# Mutating a minibinder against a DUF192 protein

The starting design is a four-helix minibinder of 91 residues, modelled against a DUF192 domain-containing protein from Chitinophagaceae. Its first three helices surround the target's hydrophobic N-terminal helix, while its third and fourth lie against the target's strands and nearby loops.

Target sequence: MNKLVITFCILLLSSVASAQPTEVQAKKLQGYFFSGSDAMLKDGPNCFVITKKQEFEKLFGKGRADTPNFSKEWMLVLLMPATKKDIQLEFNRISMKAGTFVEVYCDFNKLRGKMLTYETNPIAVCTIPRFEKVKTINFYEERKKGLELVTSVEVKH

Starting design: HLTEEQKANLRELYEIARRAERGDPAAERELDSIFSEVVRVTKALGLRDHEILSGAQHVLYQVSELVPPEESDRMYRFFWKRFREAVAANN

Backbone model:
């Protein structure tokens, strides 16, 4: 077995055995509606990490009084393409590992009630503190048979 | 703490990845072979995909700390992209 493979595996296993996640405090927010172009969205779950006002404005429009203070916080957004399905998106939990990456565990499949009479973009929004050493935020979908990586978002400081 | 041998091996991995990022086909095949074997071995040891991804991210962060600071973020993103592709291909 290649020495590089052995080294990587040993370090990977050590990380899994010793890494204890810590909870990231999130502030869940209400009242945000997607105001961007549907062409910005891929089919299925979309996940955004908003670190700057310009990025916020692309999703929600300019001049909003509820714009987060991005010098202190990042905004996390779960978003779906337009649908008549009443999908409730949720942030189930958010954790930090090794002080350097954030893992977000999400539910994208919770249907509520009956079909809507109009299309909406299902959305969930929270803020977390900014973390100067974090390079990546991973979004996982929690399913009955396990966790699946939805996307890995590089943080732009 | 990484041993000096571990640091040397991670620096060697970085050099392979640097050549692969620049488009060297032999380096690309070598990097992808290394990552595919890591995925196969860790699965054989009973790790689930999210454990493999999380643990690998930590290792790739350690590699990024051994490279010049100007390259650190770019090389981390390149490594992580290739590793995620290796996990997806193994499924």
């Amino acid at each position: 077995m290649n020495k590089l493979v052995i080294t990587f595996c040993i370090l990977l296993l050590s990380s899994v055995a010793s890494a204890q996640p810590t909870e990231v405090q999130a502030k869940k927010l209400q009242g945000y509606f997607f105001s961007g172009s549907d062409a910005m969205l891929k089919d299925g779950p979309n996940c955004f990490v908003i670190t700057k006002k310009q990025e916020f404005e692309k999703l929600f429009g300019k001049g909003r009084a509820d714009t987060p203070n991005f010098s202190k916080e990042w905004m996390l957004v779960l978003l779906m393409p337009a649908t008549k399905k009443d999908i409730q998106l949720e942030f189930n939990r958010i954790s930090m590992k090794a002080g350097t990456f954030v893992e977000v565990y999400c539910d994208f499949n919770k249907l509520r009630g009956k079909m809507l009479t109009y299309e909406t973009n299902p959305i969930a929004v929270c803020t977390i503190p900014r973390f100067e050493k974090v390079k990546t935020i991973n979004f996982y979908e929690e399913r009955k048979k396990g966790l699946e990586l939805v996307t890995s978002v590089e943080v732009k400081h | 703490h990484l041993t000096e041998e571990q640091k040397a091996n991670l620096r060697e991995l970085y050099e392979i990845a640097r050549r692969a990022e620049r488009g060297d086909p032999a380096a690309e095949r070598e990097l992808d072979s290394i990552f595919s074997e890591v995925v196969r071995v860790t699965k054989a040891l009973g790790l689930r995909d999210h454990e493999i991804l999380s643990g690998a991210q930590h290792v790739l962060y350690q590699v990024s700390e051994l490279v010049p600071p100007e390259e650190s973020d770019r090389m981390y993103r390149f490594f992580w992209k290739r590793f995620r592709e290796a996990v997806a291909a193994n499924n």

All structures and changes in binding described here are computed, not measured. Each candidate is compared with the reference, the best design so far, and mutations are always in the binder.

## Q6E

Does a negative charge help at binder Gln6, which rests against target Thr7 from helix 1? The prediction is essentially unchanged. Glutamate keeps that contact, and binder Tyr61 picks up target Phe101. Threonine offers no opposite charge, which may explain the indifference.

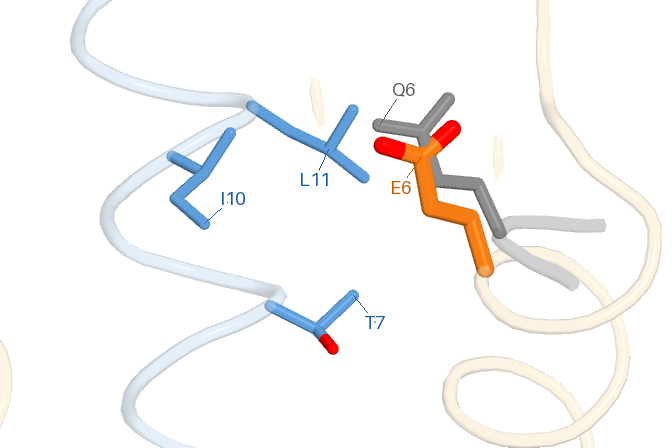
Q6E near target Thr7, Ile10 and Leu11, with the old side chain gray, the new one orange and target residues blue. Dashes in these pictures mark polar contacts in a single prediction; the text counts only contacts that most of the models share.

## R77Y

Binder Arg77, in helix 4, forms a salt bridge with target Glu154. What happens with tyrosine in its place? The modelled interface improves, and R77Y enters the reference.

The tyrosine lies against target Lys135, Thr136 and Glu154 and hydrogen-bonds to the backbone of Lys135. Binder Gln57 also gains a hydrogen bond to target Thr136. Plausibly, an uncharged side chain suits a spot so near the target's lysine better than a positive one, even at the cost of the salt bridge.

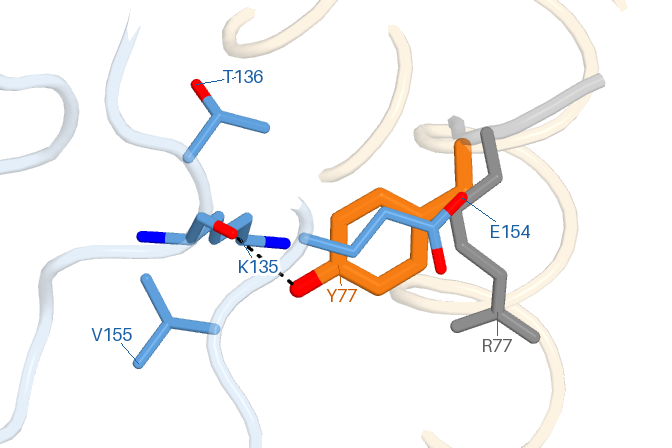
R77Y with target Lys135, Thr136, Glu154 and Val155.

## N9D

Binder Asn9, in helix 1, touches target Lys3 and Leu4 and hydrogen-bonds to Thr7. How does aspartate compare? It comes out level in the prediction. The hydrogen bond survives and a salt bridge to target Lys3 forms, but the cost of drawing charges out of water may cancel the benefit.

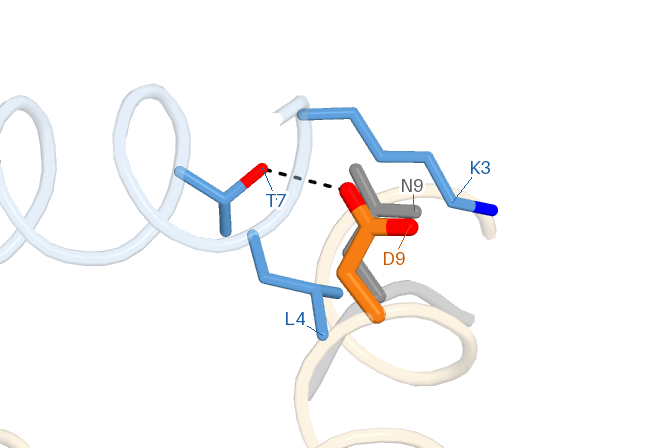
N9D with target Lys3, Leu4 and Thr7.

## H58D

Can aspartate replace binder His58, which hydrogen-bonds to target Ser15 from helix 3? Predicted binding holds steady. Aspartate makes a hydrogen bond to the same serine, suggesting that the histidine ring is not specifically required.

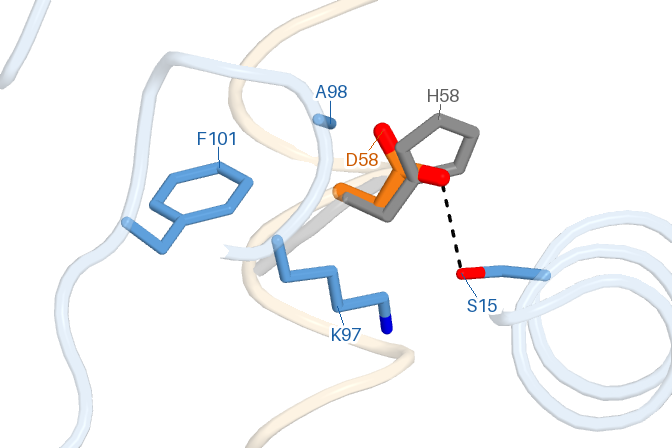
H58D with target Ser15, Lys97, Ala98 and Phe101.

## Q6E

With Tyr77 now in the binder, how does glutamate fare in place of Gln6, beside target Thr7? Again the prediction hardly moves. The threonine contact persists, while distant binder Arg84 loses touch with target Leu149 at no evident cost.

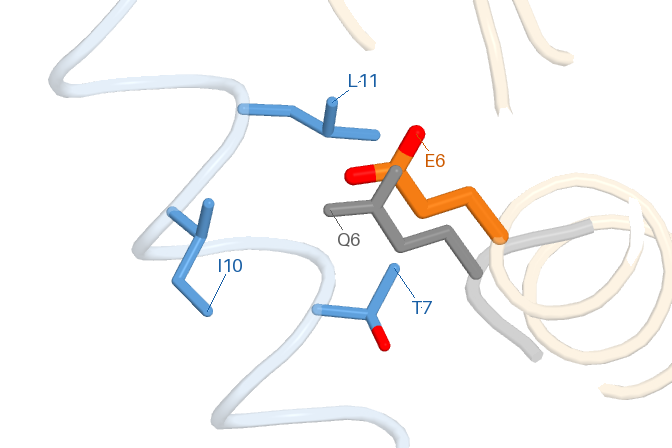
Q6E with target Thr7, Ile10 and Leu11.

## W80Y

Binder Trp80, in helix 4, lies against target Ser152 and hydrogen-bonds to it. What does a smaller aromatic residue do here? This candidate is predicted to bind more weakly. Tyrosine still touches the serine, but the hydrogen bond is gone. Its hydroxyl probably cannot take up the position of tryptophan's ring NH.

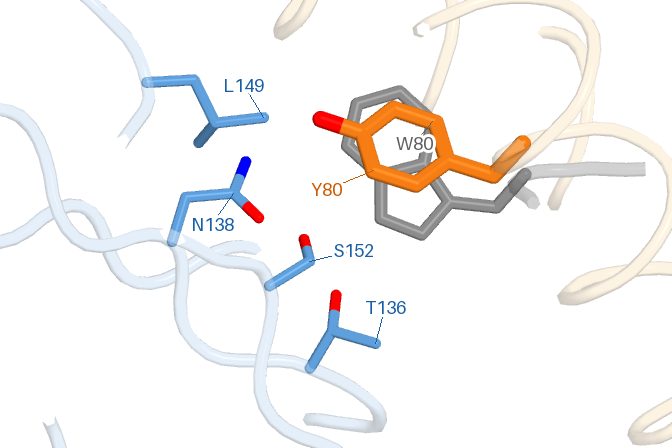
W80Y with target Thr136, Asn138, Leu149 and Ser152.

## Q6Y + N9V + S54R

Binder Gln6 touches target Thr7, binder Asn9 hydrogen-bonds to it, and binder Ser54, in helix 3, hydrogen-bonds to target Lys97 and Glu103. What follows from replacing all three? The modelled interface deteriorates.

Tyr6 extends to target Leu11, while Val9 loses the Thr7 hydrogen bond and the Lys3 contact. Arg54 forms a salt bridge with target Glu103 and a hydrogen bond with Tyr105, but brings its positive charge close to Lys97. Repulsion there is a plausible cause, although no mutation can be singled out.

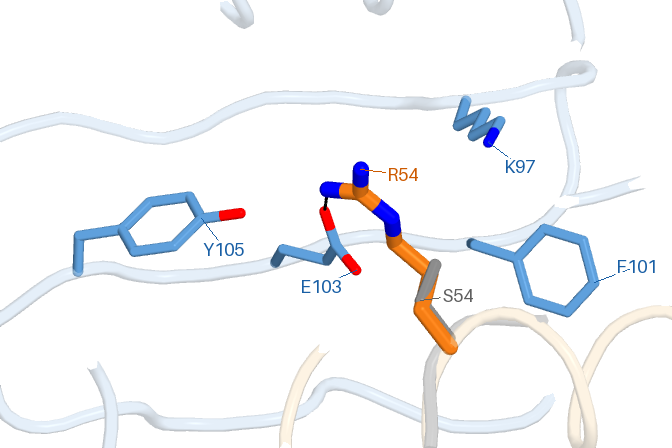
S54R with target Lys97, Phe101, Glu103 and Tyr105.

## S54H

What if only binder Ser54, the link between target Lys97 and Glu103, changes, this time to histidine? The candidate falls behind in the prediction.

Histidine touches both partners but hydrogen-bonds only to Glu103. Binder Gln57 and Tyr77 also lose their contacts with target Thr136, although binder Tyr76 gains a hydrogen bond to it. Both larger replacements for serine forfeit the bond to Lys97, suggesting that a small hydroxyl, able to donate and accept, fits this charged pair best.

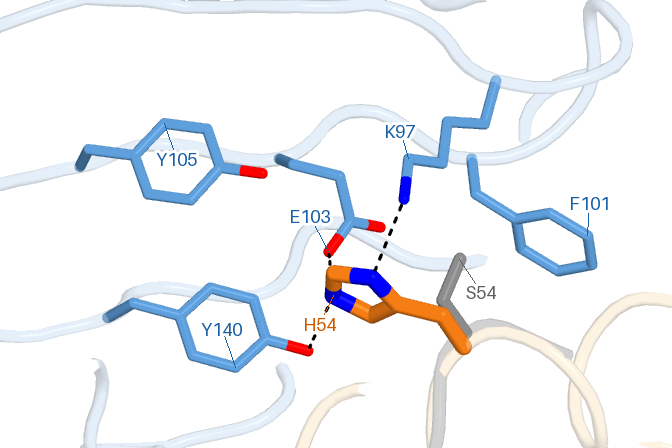
S54H with target Lys97, Phe101, Glu103, Tyr105 and Tyr140.

## F35S

Binder Phe35, in helix 2, meets the ring of target Phe8. What is the effect of shrinking it to serine? The modelled interface is about as good as before. Serine makes no lasting target contact, but binder Phe79 now reaches target Phe8 and may compensate. Binder Tyr76 also gains a hydrogen bond to target Thr136.

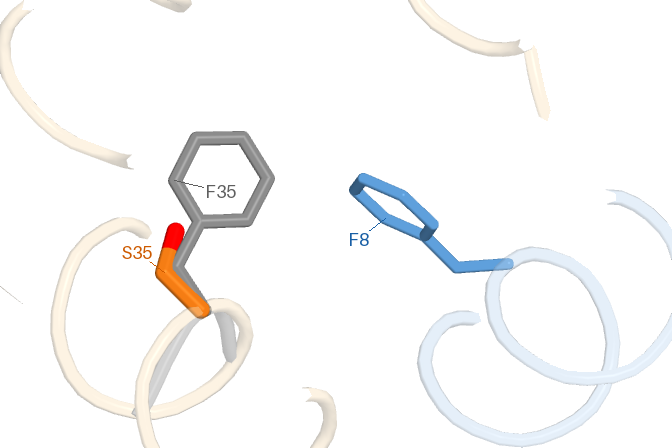
F35S with target Phe8.

## N9Q + L13N + Y77L

Binder Asn9 hydrogen-bonds to target Thr7, binder Leu13 touches target Phe8, and binder Tyr77 spans target Lys135, Thr136 and Glu154. How do these mutations fare together? The prediction shows a draw.

Gln9 loses the hydrogen bond, Asn13 only grazes target Leu4 and Phe8, and Leu77 retains just Glu154. The salt bridge from binder Glu12 to target Lys3 also disappears, as does the contact of binder Phe83 with target Phe8. The contacts do not explain this tolerance, but tyrosine's backbone hydrogen bond appears dispensable in this combination.

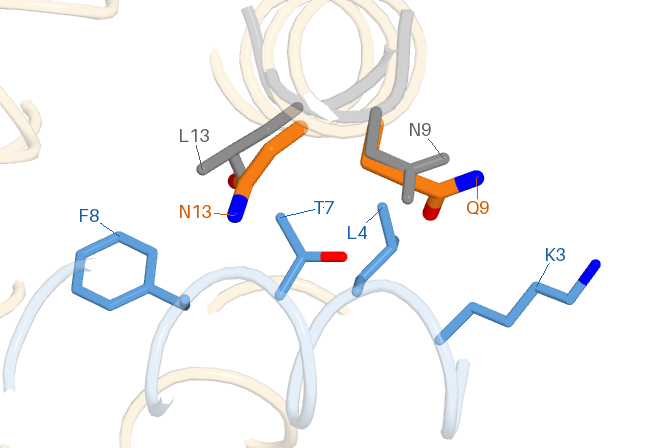
N9Q and L13N with target Lys3, Leu4, Thr7 and Phe8.

## A56G + V63A + E70A

Binder Ala56, in helix 3, touches target Phe8, while binder Val63, in the same helix, and Glu70, in the following loop, have no regular target contact. What does trimming all three do? The modelled interface improves greatly, and all three mutations join R77Y in the reference.

Gly56 just brushes target Phe8 and Leu12, and neither new alanine engages the target. Binder Leu53 gains target Tyr140, while binder Tyr61 loses target Lys135. Smaller side chains might let the helices settle more snugly, but the contacts do not account for so large a gain, and no single mutation can be credited.

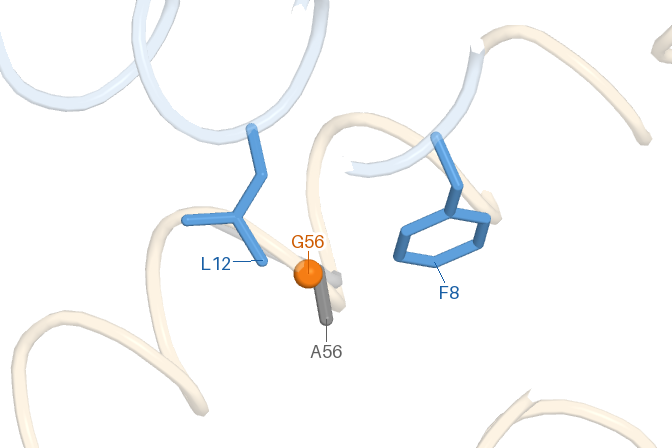
A56G with target Phe8 and Leu12.

## N9D

In the new reference, binder Asn9 still touches target Lys3 and Leu4 and hydrogen-bonds to Thr7. What does aspartate do now? Predicted binding stays where it is. These contacts remain, and this time no salt bridge to target Lys3 forms, so that pairing seems to count for little.

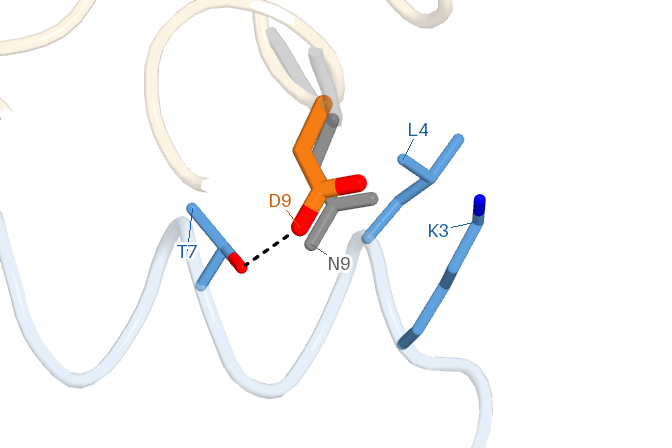
N9D with target Lys3, Leu4 and Thr7.

## Q6E

Does this background alter the response to glutamate at binder Gln6, next to target Thr7? The candidate ties with the reference in the prediction. Glutamate touches target Leu11 as well as Thr7, but neither offers a charged partner.

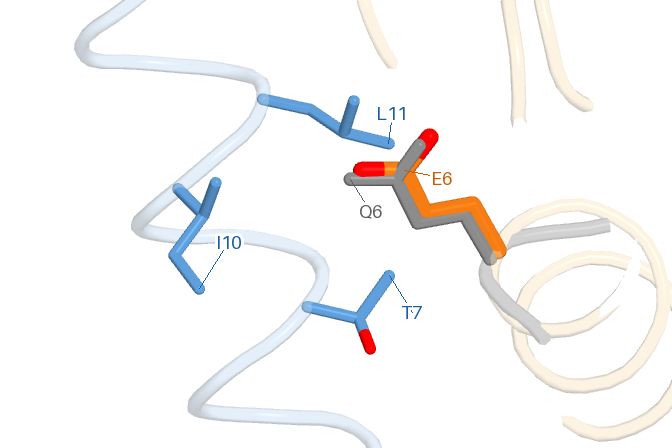
Q6E with target Thr7, Ile10 and Leu11.

## N9D + Q62L + K81R

Binder Asn9 hydrogen-bonds to target Thr7, binder Gln62 in helix 3 skims target Leu11, and binder Lys81 in helix 4 has no consistent partner. What comes of changing them together? The modelled interface neither improves nor deteriorates. Asp9 keeps the hydrogen bond and pairs with target Lys3, while Leu62 and Arg81 make no sustained contact, probably leaving little room for an effect.

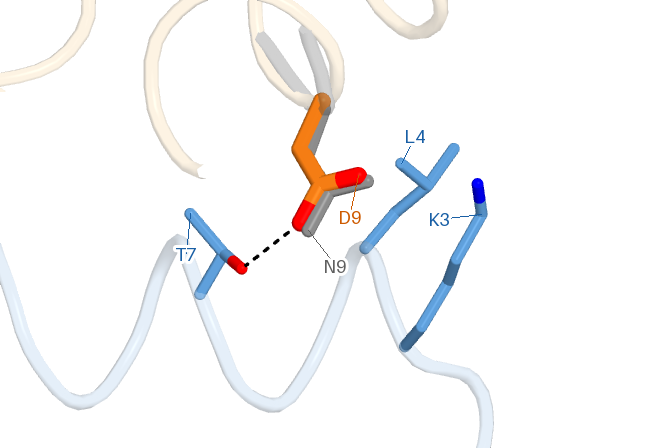
N9D with target Lys3, Leu4 and Thr7.

## K81R

What does arginine do alone at binder Lys81, which stands clear of the target? No real change is predicted. Arginine keeps the positive charge and also stays outside the interface, which likely explains the result.

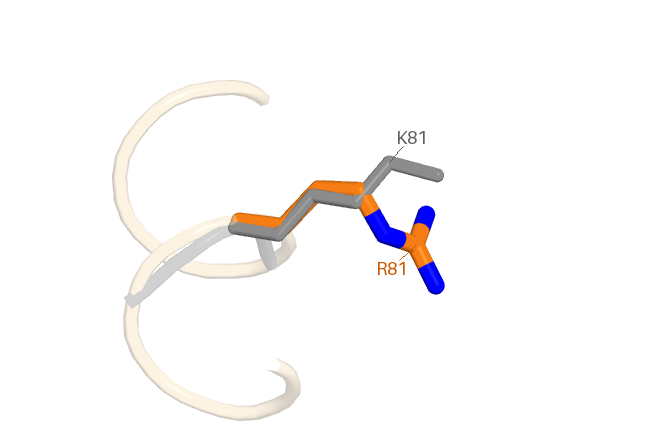
K81R, with no target residue close enough to be drawn.

## N9Q + H58Y + Y77H

Binder Asn9, His58 and Tyr77 hydrogen-bond to target Thr7, Ser15 and the Lys135 backbone, respectively. How does the design respond to replacing all three? It comes out even in the prediction.

Gln9 bonds to the backbone of target Leu4 instead. Tyr58 touches target Ser15 and Ala98, losing the hydrogen bond and a Phe101 contact. His77 touches target Lys135 and Glu154 without the backbone bond, and binder Glu12 loses its salt bridge to target Lys3. These particular polar contacts seem replaceable, although opposing effects could be cancelling.

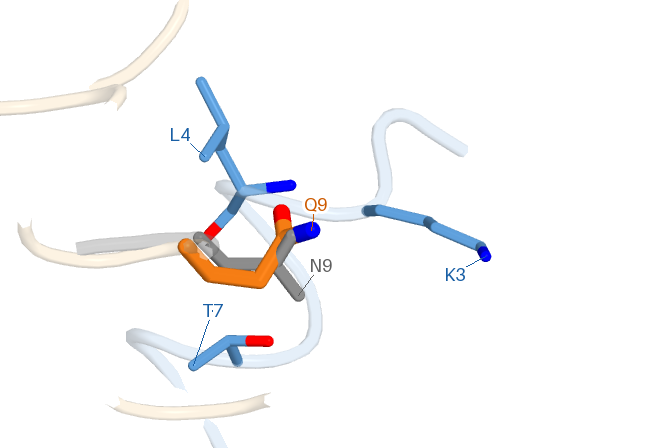
N9Q with target Lys3, Leu4 and Thr7.

## Y61W

Binder Tyr61, in helix 3, sits against target Thr100. Does a larger ring matter? Predicted binding is much the same. Tryptophan adds a contact with target Ala98, but that small side chain presumably offers little extra surface to bury.

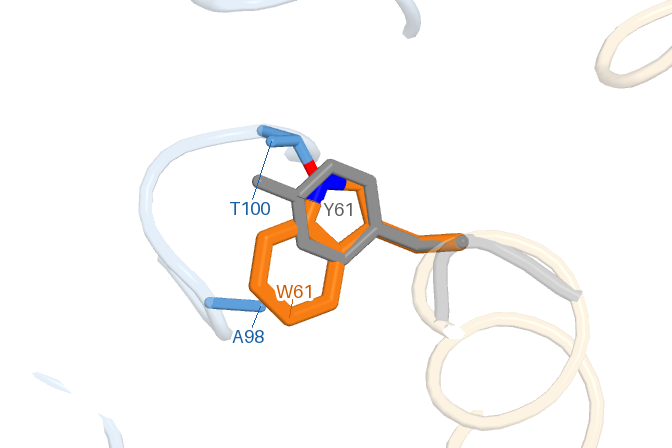
Y61W with target Ala98 and Thr100.

## E21D + Y61F + Y77R

Binder Glu21, in helix 1, has no steady partner, binder Tyr61 touches target Thr100, and binder Tyr77 spans target Lys135, Thr136 and Glu154. Where does this combination land? It comes out far behind in the prediction.

Asp21 remains uninvolved, and Phe61 touches target Thr100, Phe101 and Lys135. Arg77 restores the salt bridge to target Glu154 but gives up Lys135 and Thr136. Binder Leu53 loses target Tyr140, and the hydrogen bond to target Thr136 passes from binder Gln57 to Tyr76. Given the earlier gain from R77Y, arginine is a likely contributor, though the other mutations may share responsibility.

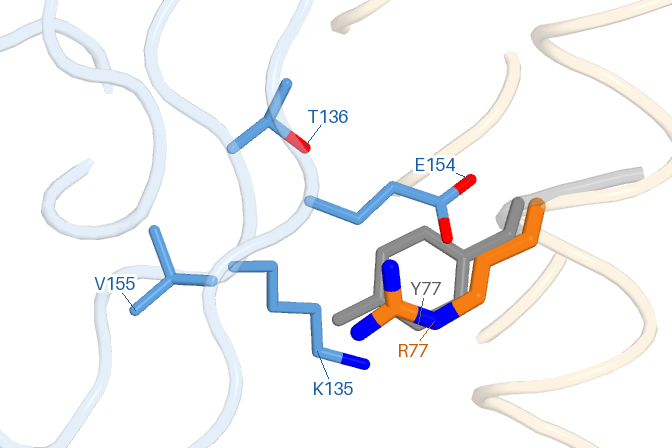
Y77R with target Lys135, Thr136, Glu154 and Val155.

## The final design

The best design carries A56G + V63A + E70A + R77Y. It comes out far ahead of the start in the prediction, with a confidently modelled interface.

Final sequence: HLTEEQKANLRELYEIARRAERGDPAAERELDSIFSEVVRVTKALGLRDHEILSGGQHVLYQASELVPPAESDRMYYFFWKRFREAVAANN

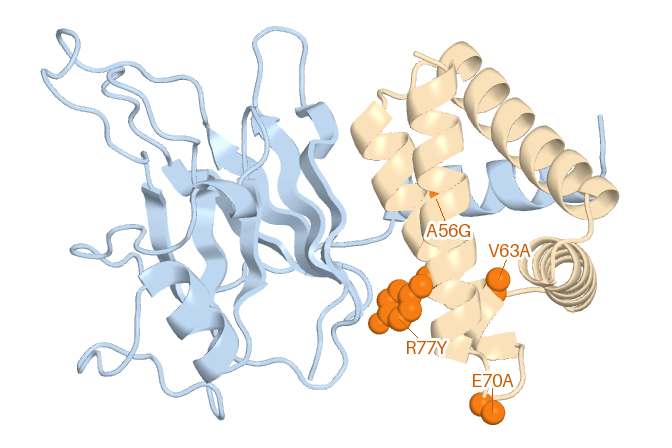
The final complex, with the target pale blue, the binder pale orange and side chains that differ from the start as orange spheres.

## What this target wants from a binder

The predictions favor a hydrophobic groove around the target's N-terminal helix, especially Phe8, Leu11 and Leu12. Binder Leu10, Val38, Val59 and Leu60 help line it, although their roles are inferred from contacts alone. Gly56, Ala63 and Ala70 are favored as a set.

Against the target's strands, the predictions favor a small hydroxyl at binder position 54, linking target Lys97 and Glu103, and tryptophan at 80, bonding to target Ser152. Binder position 77 seems to suit an uncharged residue, with tyrosine best supported and leucine or histidine tolerated in combinations.

The models argue against bulky or positive side chains at binder position 54, tyrosine at 80 and arginine at 77. Added negative charge at 6, 9 or 58 brings no predicted gain, and a new salt bridge is no guarantee of a better modelled interface.